Side-chain changes in a minibinder against peptide-methionine (R)-S-oxide reductase

The binder covers a strand of the target and the largely hydrophobic loop that follows it, along with the edge of a more polar loop nearby. The target is peptide-methionine (R)-S-oxide reductase from Pseudomonadota, and the binder is a helical miniprotein of 86 residues.

Target sequence: MALAQKIEKLVLSDKEWRMKLTEKQFKILRKEGTEKPWSSPLNDEKREGVYHCAGCDLALFTSEMKYDSGTGWPSFYTHIEDALETKLDFKLIVPRTEYHCARCGGHQGHVFKDGPEPTGQRWCNNGEALRFVPHEKG

Starting binder sequence: MEEKIAKIVAKVYEEVVKEYGIDELKFNSIENLLGFLFYAGLTHIAKNGATKEEKEYLLDFMRKSVEEYKDDYAEEVLEFYKKLLQ

Structure prediction before any mutation:
């Protein structure tokens, strides 16, 4: 099934997000936190399905885009069209490219150019920022 | 000297937005803003050099910025910067 989506921005206050999200989700999605490496069960997730934004449920990645990067974070070589937006991030002084959900602005992670073919990209995601929905079998 | 720092920051800002083909930088946290200010200072020094007085002024500016926000992360970044400039 094509995962084309109409994307309307979702804007909530921090108070509203705190009521909707766990504290760990809030720190990551709304305050650009990073989970510890090897902490997400999604590192080992191998089923076919779709990875959604944990904040607003926008579909961000499919399982076919996922690969084992060896970094300790869920990693993807591409993303669902229009699902993500990027910005420059200077938190570690040297610029990195941050990405976030296009609907709610929830921080997801950073993209690097050390990824596999066909894109050469590694979309390095906090597992806490995702919700995996497996495909139904037959 | 504050105006000189502001010009340095503005010039690096314009260079970065041009290099990355974007309209603006967005700073959604104090850590991101302080990170950019440190990047701008280091970039300027790498391109143009700096006298000891200019380095000391940049450090003092960064220290005052960190103190205003009283953020543990900002303190760590300032300490790292001090080591780079000394």
């Amino acid at each position: 099934m094509a995962l084309a989506q109409k994307i309307e921005k979702l804007v909530l206050s921090d108070k509203e997000w705190r009521m909707k999200l766990t504290e760990k989700q809030f720190k990551i999605l709304r305050k650009e936190g990073t989970e510890k490496p090897w902490s997400s069960p999604l590192n080992d997730e191998k089923r076919e399905g779709v990875y959604h934004c944990a904040g607003c449920d926008l579909a961000l990645f499919t399982s076919e885009m996922k690969y084992d990067s060896g970094t300790g974070w869920p990693s993807f070589y591409t993303h669902i069209e229009d699902a993500l937006e990027t910005k420059l991030d200077f938190k570690l002084i040297v610029p990195r490219t941050e990405y976030h959900c296009a609907r709610c602005g929830g921080h997801q992670g950073h993209v690097f150019k050390d990824g596999p073919e066909p894109t050469g990209q590694r979309w390095c995601n906090n597992g806490e920022a995702l919700r995996f929905v497996p495909h139904e079998k037959g | 000297m504050e105006e000189k720092i502001a010009k340095i920051v503005a010039k690096v800002y314009e260079e970065v937005v041009k290099e990355y083909g974007i309209d603006e930088l967005k700073f959604n946290s104090i850590e991101n803003l302080l990170g950019f200010l440190f990047y701008a200072g280091l970039t300027h020094i790498a391109k143009n050099g700096a006298t000891k007085e200019e380095k000391e002024y940049l450090l003092d500016f960064m220290r005052k910025s960190v103190e205003e926000y009283k953020d543990d992360y900002a303190e760590e970044v300032l300490e790292f910067y001090k080591k780079l400039l000394q």

At the outset, binder Tyr20, Ile22 and Leu25 gather around target Leu88. Binder Leu25, Phe36 and Tyr39 meet target Phe90, while binder Phe38 and Tyr39 lie against target Ile93. All structures here are computed, so every effect on binding is a prediction rather than a measurement. Each step starts from the working design, the best so far, and is compared with it.

Step 1. Val16→Ile, in the binder's first helix, is predicted to be about neutral. Valine only grazes target Leu88 and Phe90, whereas isoleucine, a carbon larger, rests against both and reaches Pro95. The extra contact brings no evident advantage, and the working design keeps Val16.

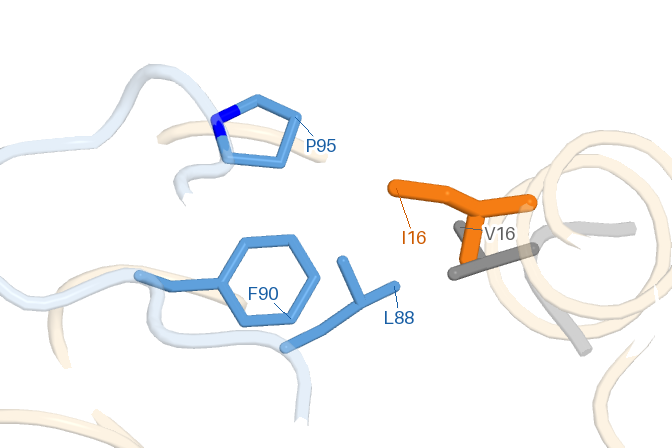
Val16→Ile, with the old side chain in gray, the new one in orange, and target Leu88, Phe90 and Pro95 in blue. Dashes in these pictures mark polar contacts in a single prediction; the description keeps to bonds found in a majority of the models.

Step 2. Tyr39→Trp, in the binder's second helix, reduces predicted binding. Tyrosine spans target Phe90, Ile93 and Pro95, but the tryptophan variant cannot be placed reliably. The larger ring system may fit poorly among these residues. Tyr39 stays.

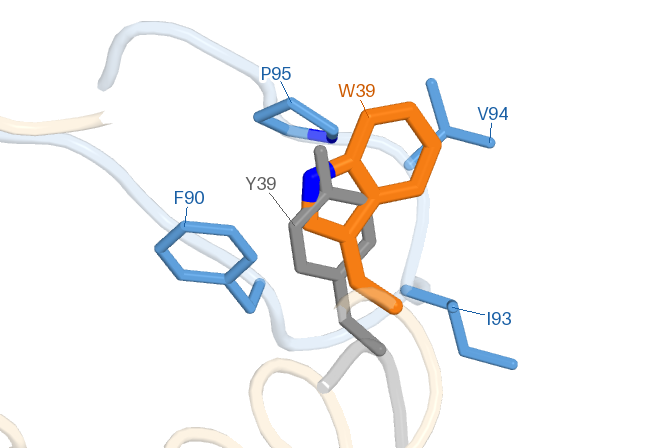
Tyr39→Trp beside target Phe90, Ile93, Val94 and Pro95.

Step 3. Asn28→Asp, in the loop before the binder's second helix, improves predicted binding. Asparagine makes a hydrogen bond to target Glu32; aspartate instead forms a salt bridge with target Lys87. The ion pair presumably outweighs both the like charge now close to Glu32 and the loss of a hydrogen bond from binder Asn32 to target Asp89. Asp28 enters the working design.

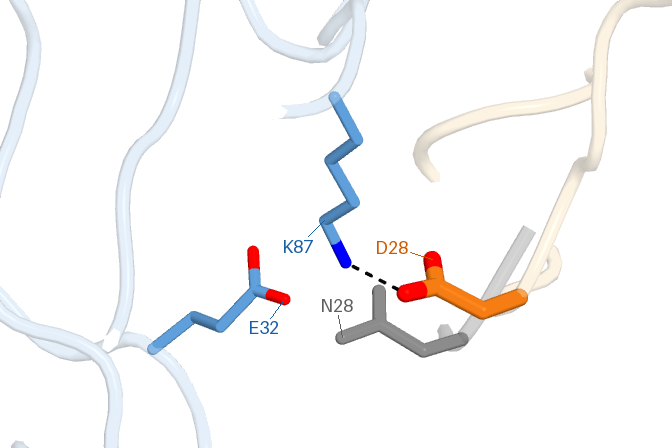
Asn28→Asp with target Glu32 and Lys87.

Step 4. Glu31→Lys in the binder's second helix and Tyr81→Arg in its fourth are together predicted to be strongly deleterious. Beforehand, Glu31 lies against target Lys91 and Tyr81 against target Ile93; afterwards there is no dependable model of the complex. Positive charge near Lys91 could be unfavorable, as could losing the ring on Ile93, but the effects cannot be separated. Neither change is kept.

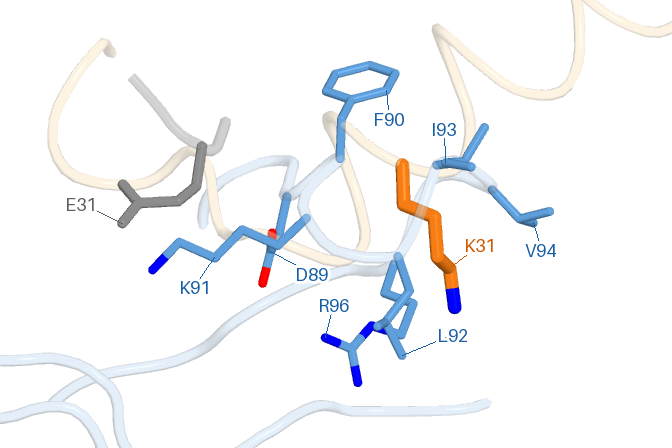
Glu31→Lys near target Phe90, Lys91, Leu92 and Ile93, with the variant superimposed on the earlier design's pose.

Step 5. With Asp28→Lys in the binder's loop, predicted affinity is lower. Aspartate pairs with target Lys87, and the lysine variant's placement is uncertain. A positive charge might suit target Glu32, but it cannot preserve the bridge to Lys87 and may repel that residue. Asp28 remains.

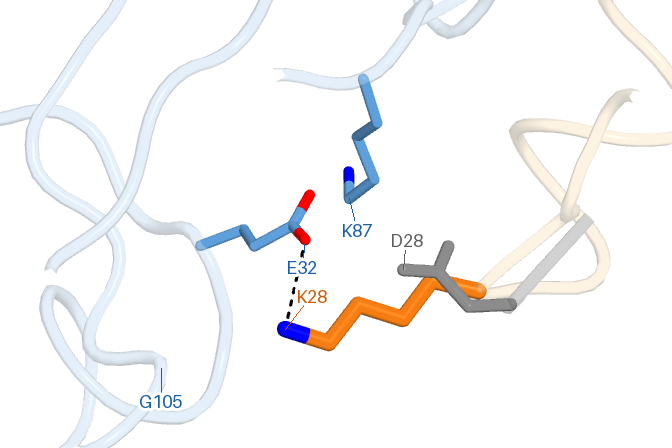
Asp28→Lys with target Glu32, Lys87 and Gly105.

Step 6. Asp28→Gly, at the same binder position, ranks far lower. No trustworthy pose emerges, and glycine has no side chain to pair with target Lys87. It also frees the backbone, so a looser loop may add to the cost of losing the salt bridge. The change is discarded.

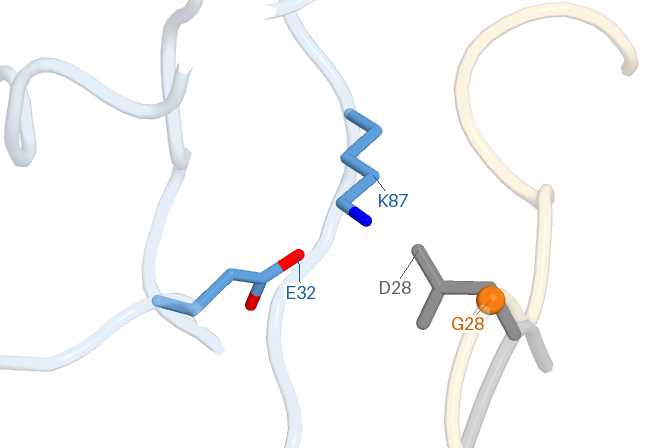
Asp28→Gly near target Glu32 and Lys87.

Step 7. Leu25→Tyr, earlier in that binder loop, is predicted to be deleterious. Leucine sits against target Leu88 and Phe90, while the tyrosine variant is too uncertain for contacts to be assigned. A long, rigid ring with a polar tip may suit this spot less well than a branched aliphatic group. Leu25 is retained.

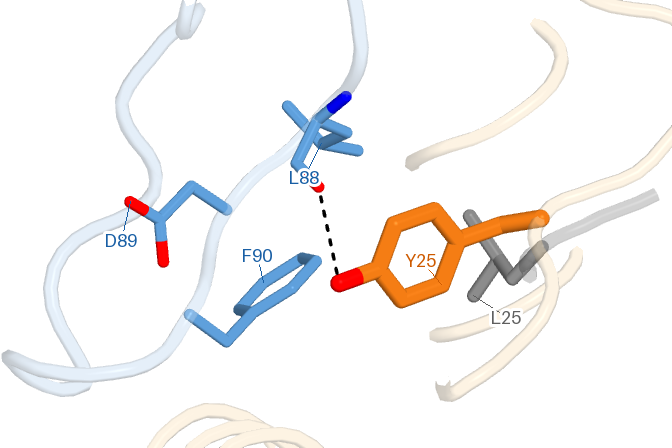
Leu25→Tyr alongside target Leu88, Asp89 and Phe90.

Step 8. Val9→Ile in the binder's first helix and Val77→Asp in its fourth together improve the modelled interface greatly. Position 9 has no consistent target contact before or after. Val77 touches target Ile93, whereas Asp77 lies against target Leu92. Elsewhere, binder Tyr20, Asn32 and Leu42 gain contacts with target Pro95, Lys91 and Ile93, respectively, and binder Tyr73 gives up its packing against Lys91 and its hydrogen bond to that residue's backbone. This suggests that the binder settles differently on the loop, though neither change can be credited alone. Both are carried forward.

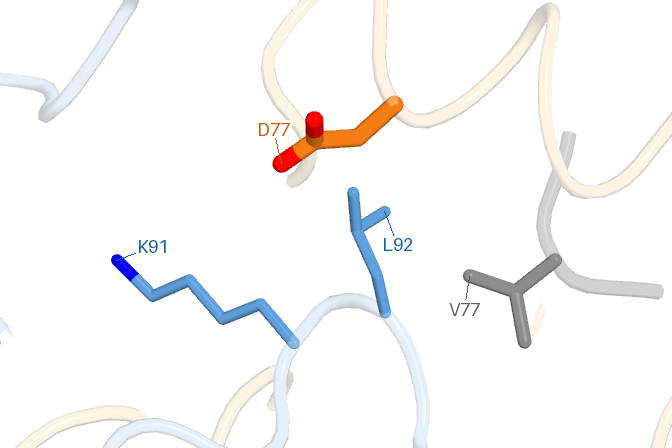
Val77→Asp near target Lys91 and Leu92, with the old binder superimposed on the new pose.

Step 9. Leu42→Phe, in the binder's second helix, leaves predicted binding essentially unchanged. Either side chain rests on target Ile93, so the position seems to tolerate an aromatic ring without profiting from it. The working design keeps Leu42.

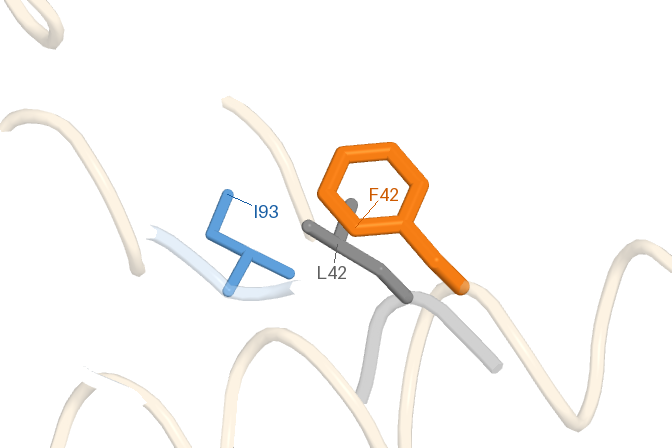
Leu42→Phe beside target Ile93.

Step 10. Glu31→Ser, also in the binder's second helix, is predicted to be beneficial. Serine touches target Lys91, as glutamate does, and the differences appear elsewhere. Binder Val16 now meets target Phe90, and binder Glu24 gains packing and a hydrogen bond with target Thr86. Binder Tyr20 and Asn32 lose their packing against target Pro95 and Lys91, respectively. The smaller side chain may let the binder sit better along the strand. Ser31 joins the working design.

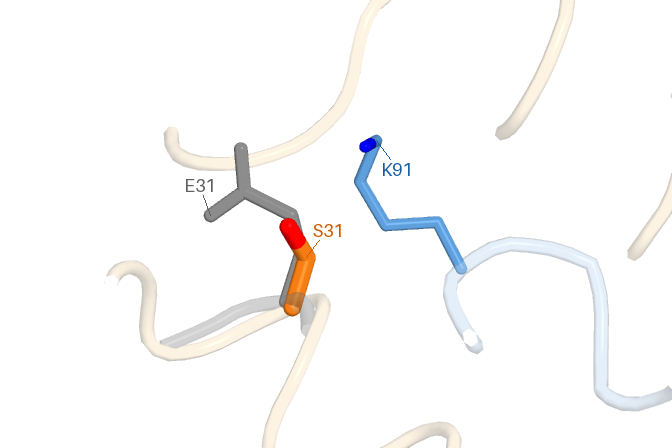
Glu31→Ser next to target Lys91.

Step 11. After Tyr39→Asp in the same binder helix, predicted affinity is much lower. The ring that covers target Phe90, Ile93 and Pro95 is gone, and the variant has no reliable docking position. A short, charged side chain is probably a poor partner for this nonpolar patch. Taken with the tryptophan result, this suggests that both shape and hydrophobicity matter, and Tyr39 stays.

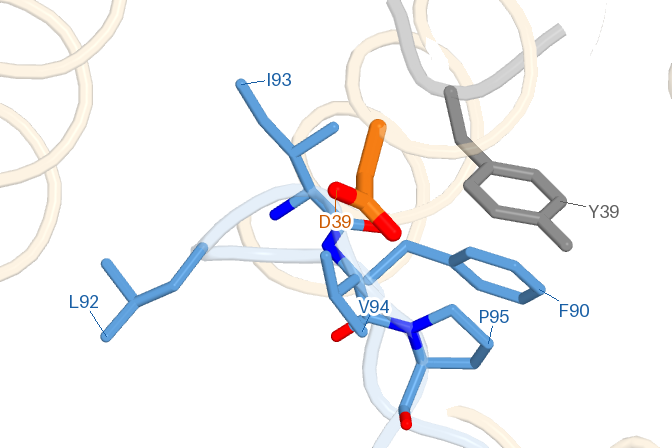
Tyr39→Asp near target Phe90, Ile93 and Pro95, with the variant overlaid on the earlier design's pose.

Step 12. Ala74→Gln, in the loop before the binder's fourth helix, ranks about level with the working design. Alanine scarcely reaches target Lys31 and Gly33; glutamine contacts both and makes a hydrogen bond to the Lys31 backbone. Meanwhile, binder Val16 loses target Phe90 and binder Glu76 loses target Gly33. The gains and losses may cancel, and Ala74 is kept.

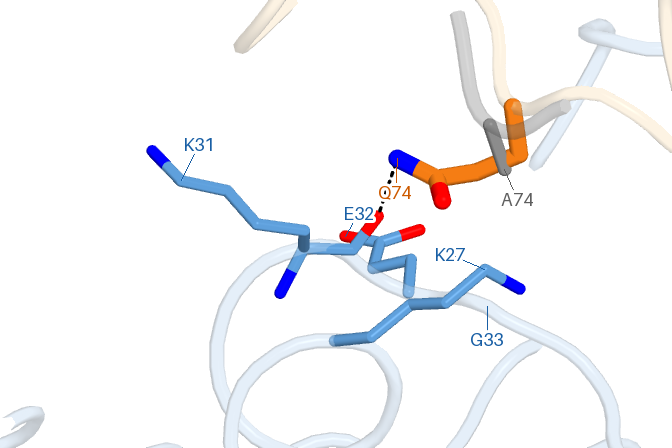
Ala74→Gln with target Lys27, Lys31, Glu32 and Gly33.

Step 13. With Glu24→Phe, in the loop after the binder's first helix, the modelled interface deteriorates. Glutamate lies along target Thr86 and Leu88, hydrogen bonding to Thr86 and to the backbone of target Lys87. Phenylalanine preserves only this position's main-chain hydrogen bond with Leu88, and binder Val16 also loses target Phe90. The strand appears to favor a partner that can accept hydrogen bonds, so Glu24 remains.

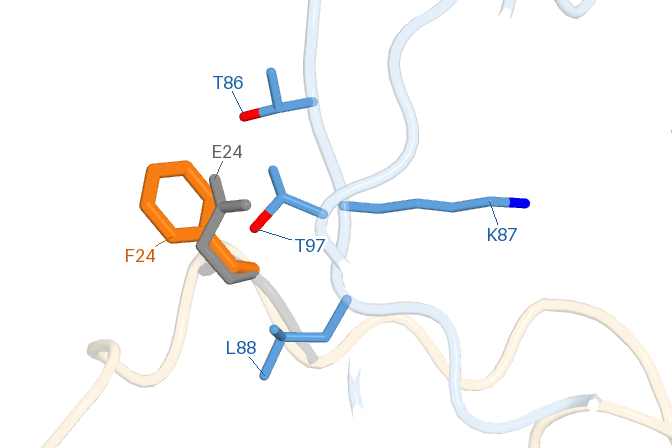
Glu24→Phe with target Thr86, Lys87, Leu88 and Thr97.

Step 14. Asp77→Glu, in the binder's fourth helix, sharply reduces predicted binding. Aspartate sits against target Leu92, which glutamate only brushes. Binder Val16 loses target Phe90, and binder Glu24 loses its packing and hydrogen bond with target Thr86. Since the charge is the same, the extra methylene is the likely problem, perhaps because it shifts the binder's seating. Asp77 is retained.

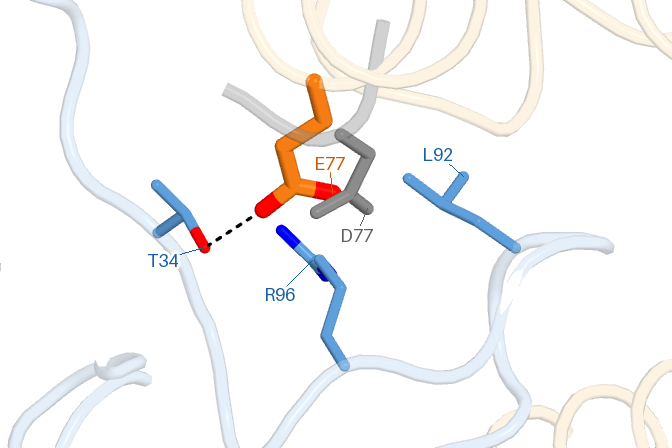
Asp77→Glu near target Thr34, Leu92 and Arg96, with the old binder overlaid on the new pose.

Step 15. Asp28→Asn, which restores the binder's starting residue at this loop position, ranks lower. Asparagine still touches target Lys87 and replaces the like-charge approach to target Glu32 with a hydrogen bond. However, the salt bridge to Lys87 disappears, as does the contact between binder Val16 and target Phe90. As in step 3, the ion pair seems to be worth more, and Asp28 stays.

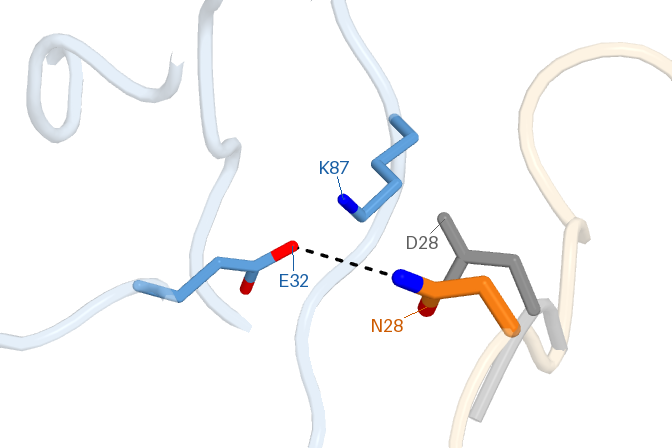
Asp28→Asn beside target Glu32 and Lys87.

Step 16. Phe80→Gln, in the binder's fourth helix, is predicted to be highly deleterious. Phenylalanine lies across target Leu92 and Ile93, and with glutamine the complex cannot be modelled with confidence. A polar amide probably cannot replace a broad ring against these aliphatic side chains. Phe80 is kept.

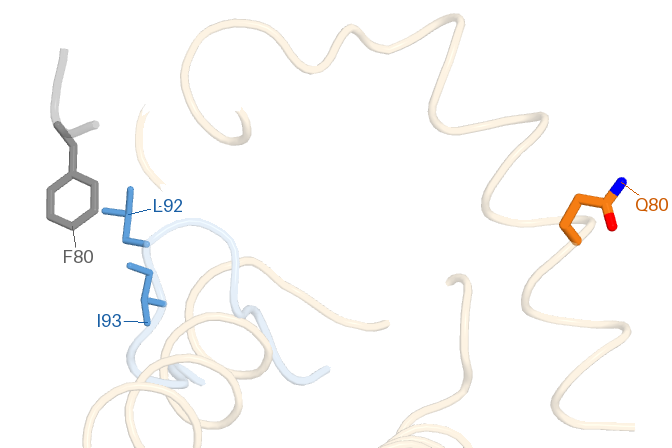
Phe80→Gln near target Leu92 and Ile93, with the variant superimposed on the earlier design's pose.

The best design overall comes from step 10 and carries Val9→Ile, Asn28→Asp, Glu31→Ser and Val77→Asp. It ranks far higher than the start, and its interface is predicted with confidence.

Final binder sequence: MEEKIAKIIAKVYEEVVKEYGIDELKFDSISNLLGFLFYAGLTHIAKNGATKEEKEYLLDFMRKSVEEYKDDYAEEDLEFYKKLLQ

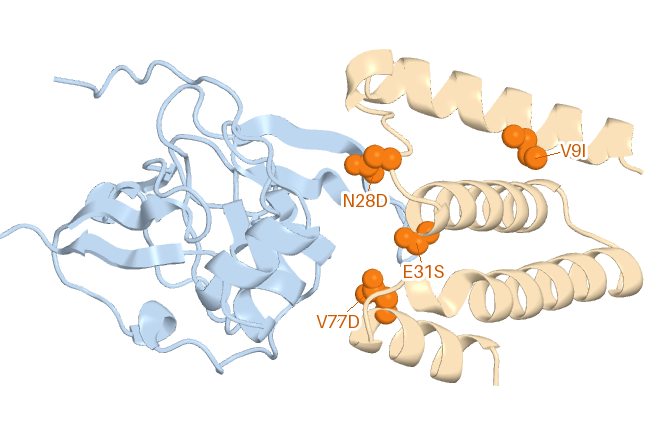
The final complex, with the target in pale blue, the binder in pale orange and the side chains that differ from the start as orange spheres.

The predictions favor a binder that covers the target's hydrophobic residues with well-fitted nonpolar side chains. Binder Tyr39 spans target Phe90, Ile93 and Pro95, binder Phe80 covers target Leu92 and Ile93, and binder Leu25 meets target Leu88. The binder's Tyr20, Phe27, Phe36, Phe38 and Tyr81 extend this surface. Added bulk is roughly neutral at binder positions 16 and 42, as is the longer reach of glutamine at 74.

Around this core, the models favor binder Glu24 for hydrogen bonds along the target strand, and binder Asp28 for a salt bridge to target Lys87, even with target Glu32 close by. They also prefer short polar side chains at binder positions 31 and 77: serine over glutamate beside target Lys91, and aspartate over glutamate beside target Leu92. The advantage of Asp77 over valine is seen only together with Ile9.

On the binder, the predictions argue most strongly against aspartate at 39, glutamine at 80, glycine at 28, glutamate at 77, and the combination of Lys31 with Arg81. They also disfavor bulkier rings at 25 and 39, and each of the tested changes that removes the carboxylate at 24 or 28.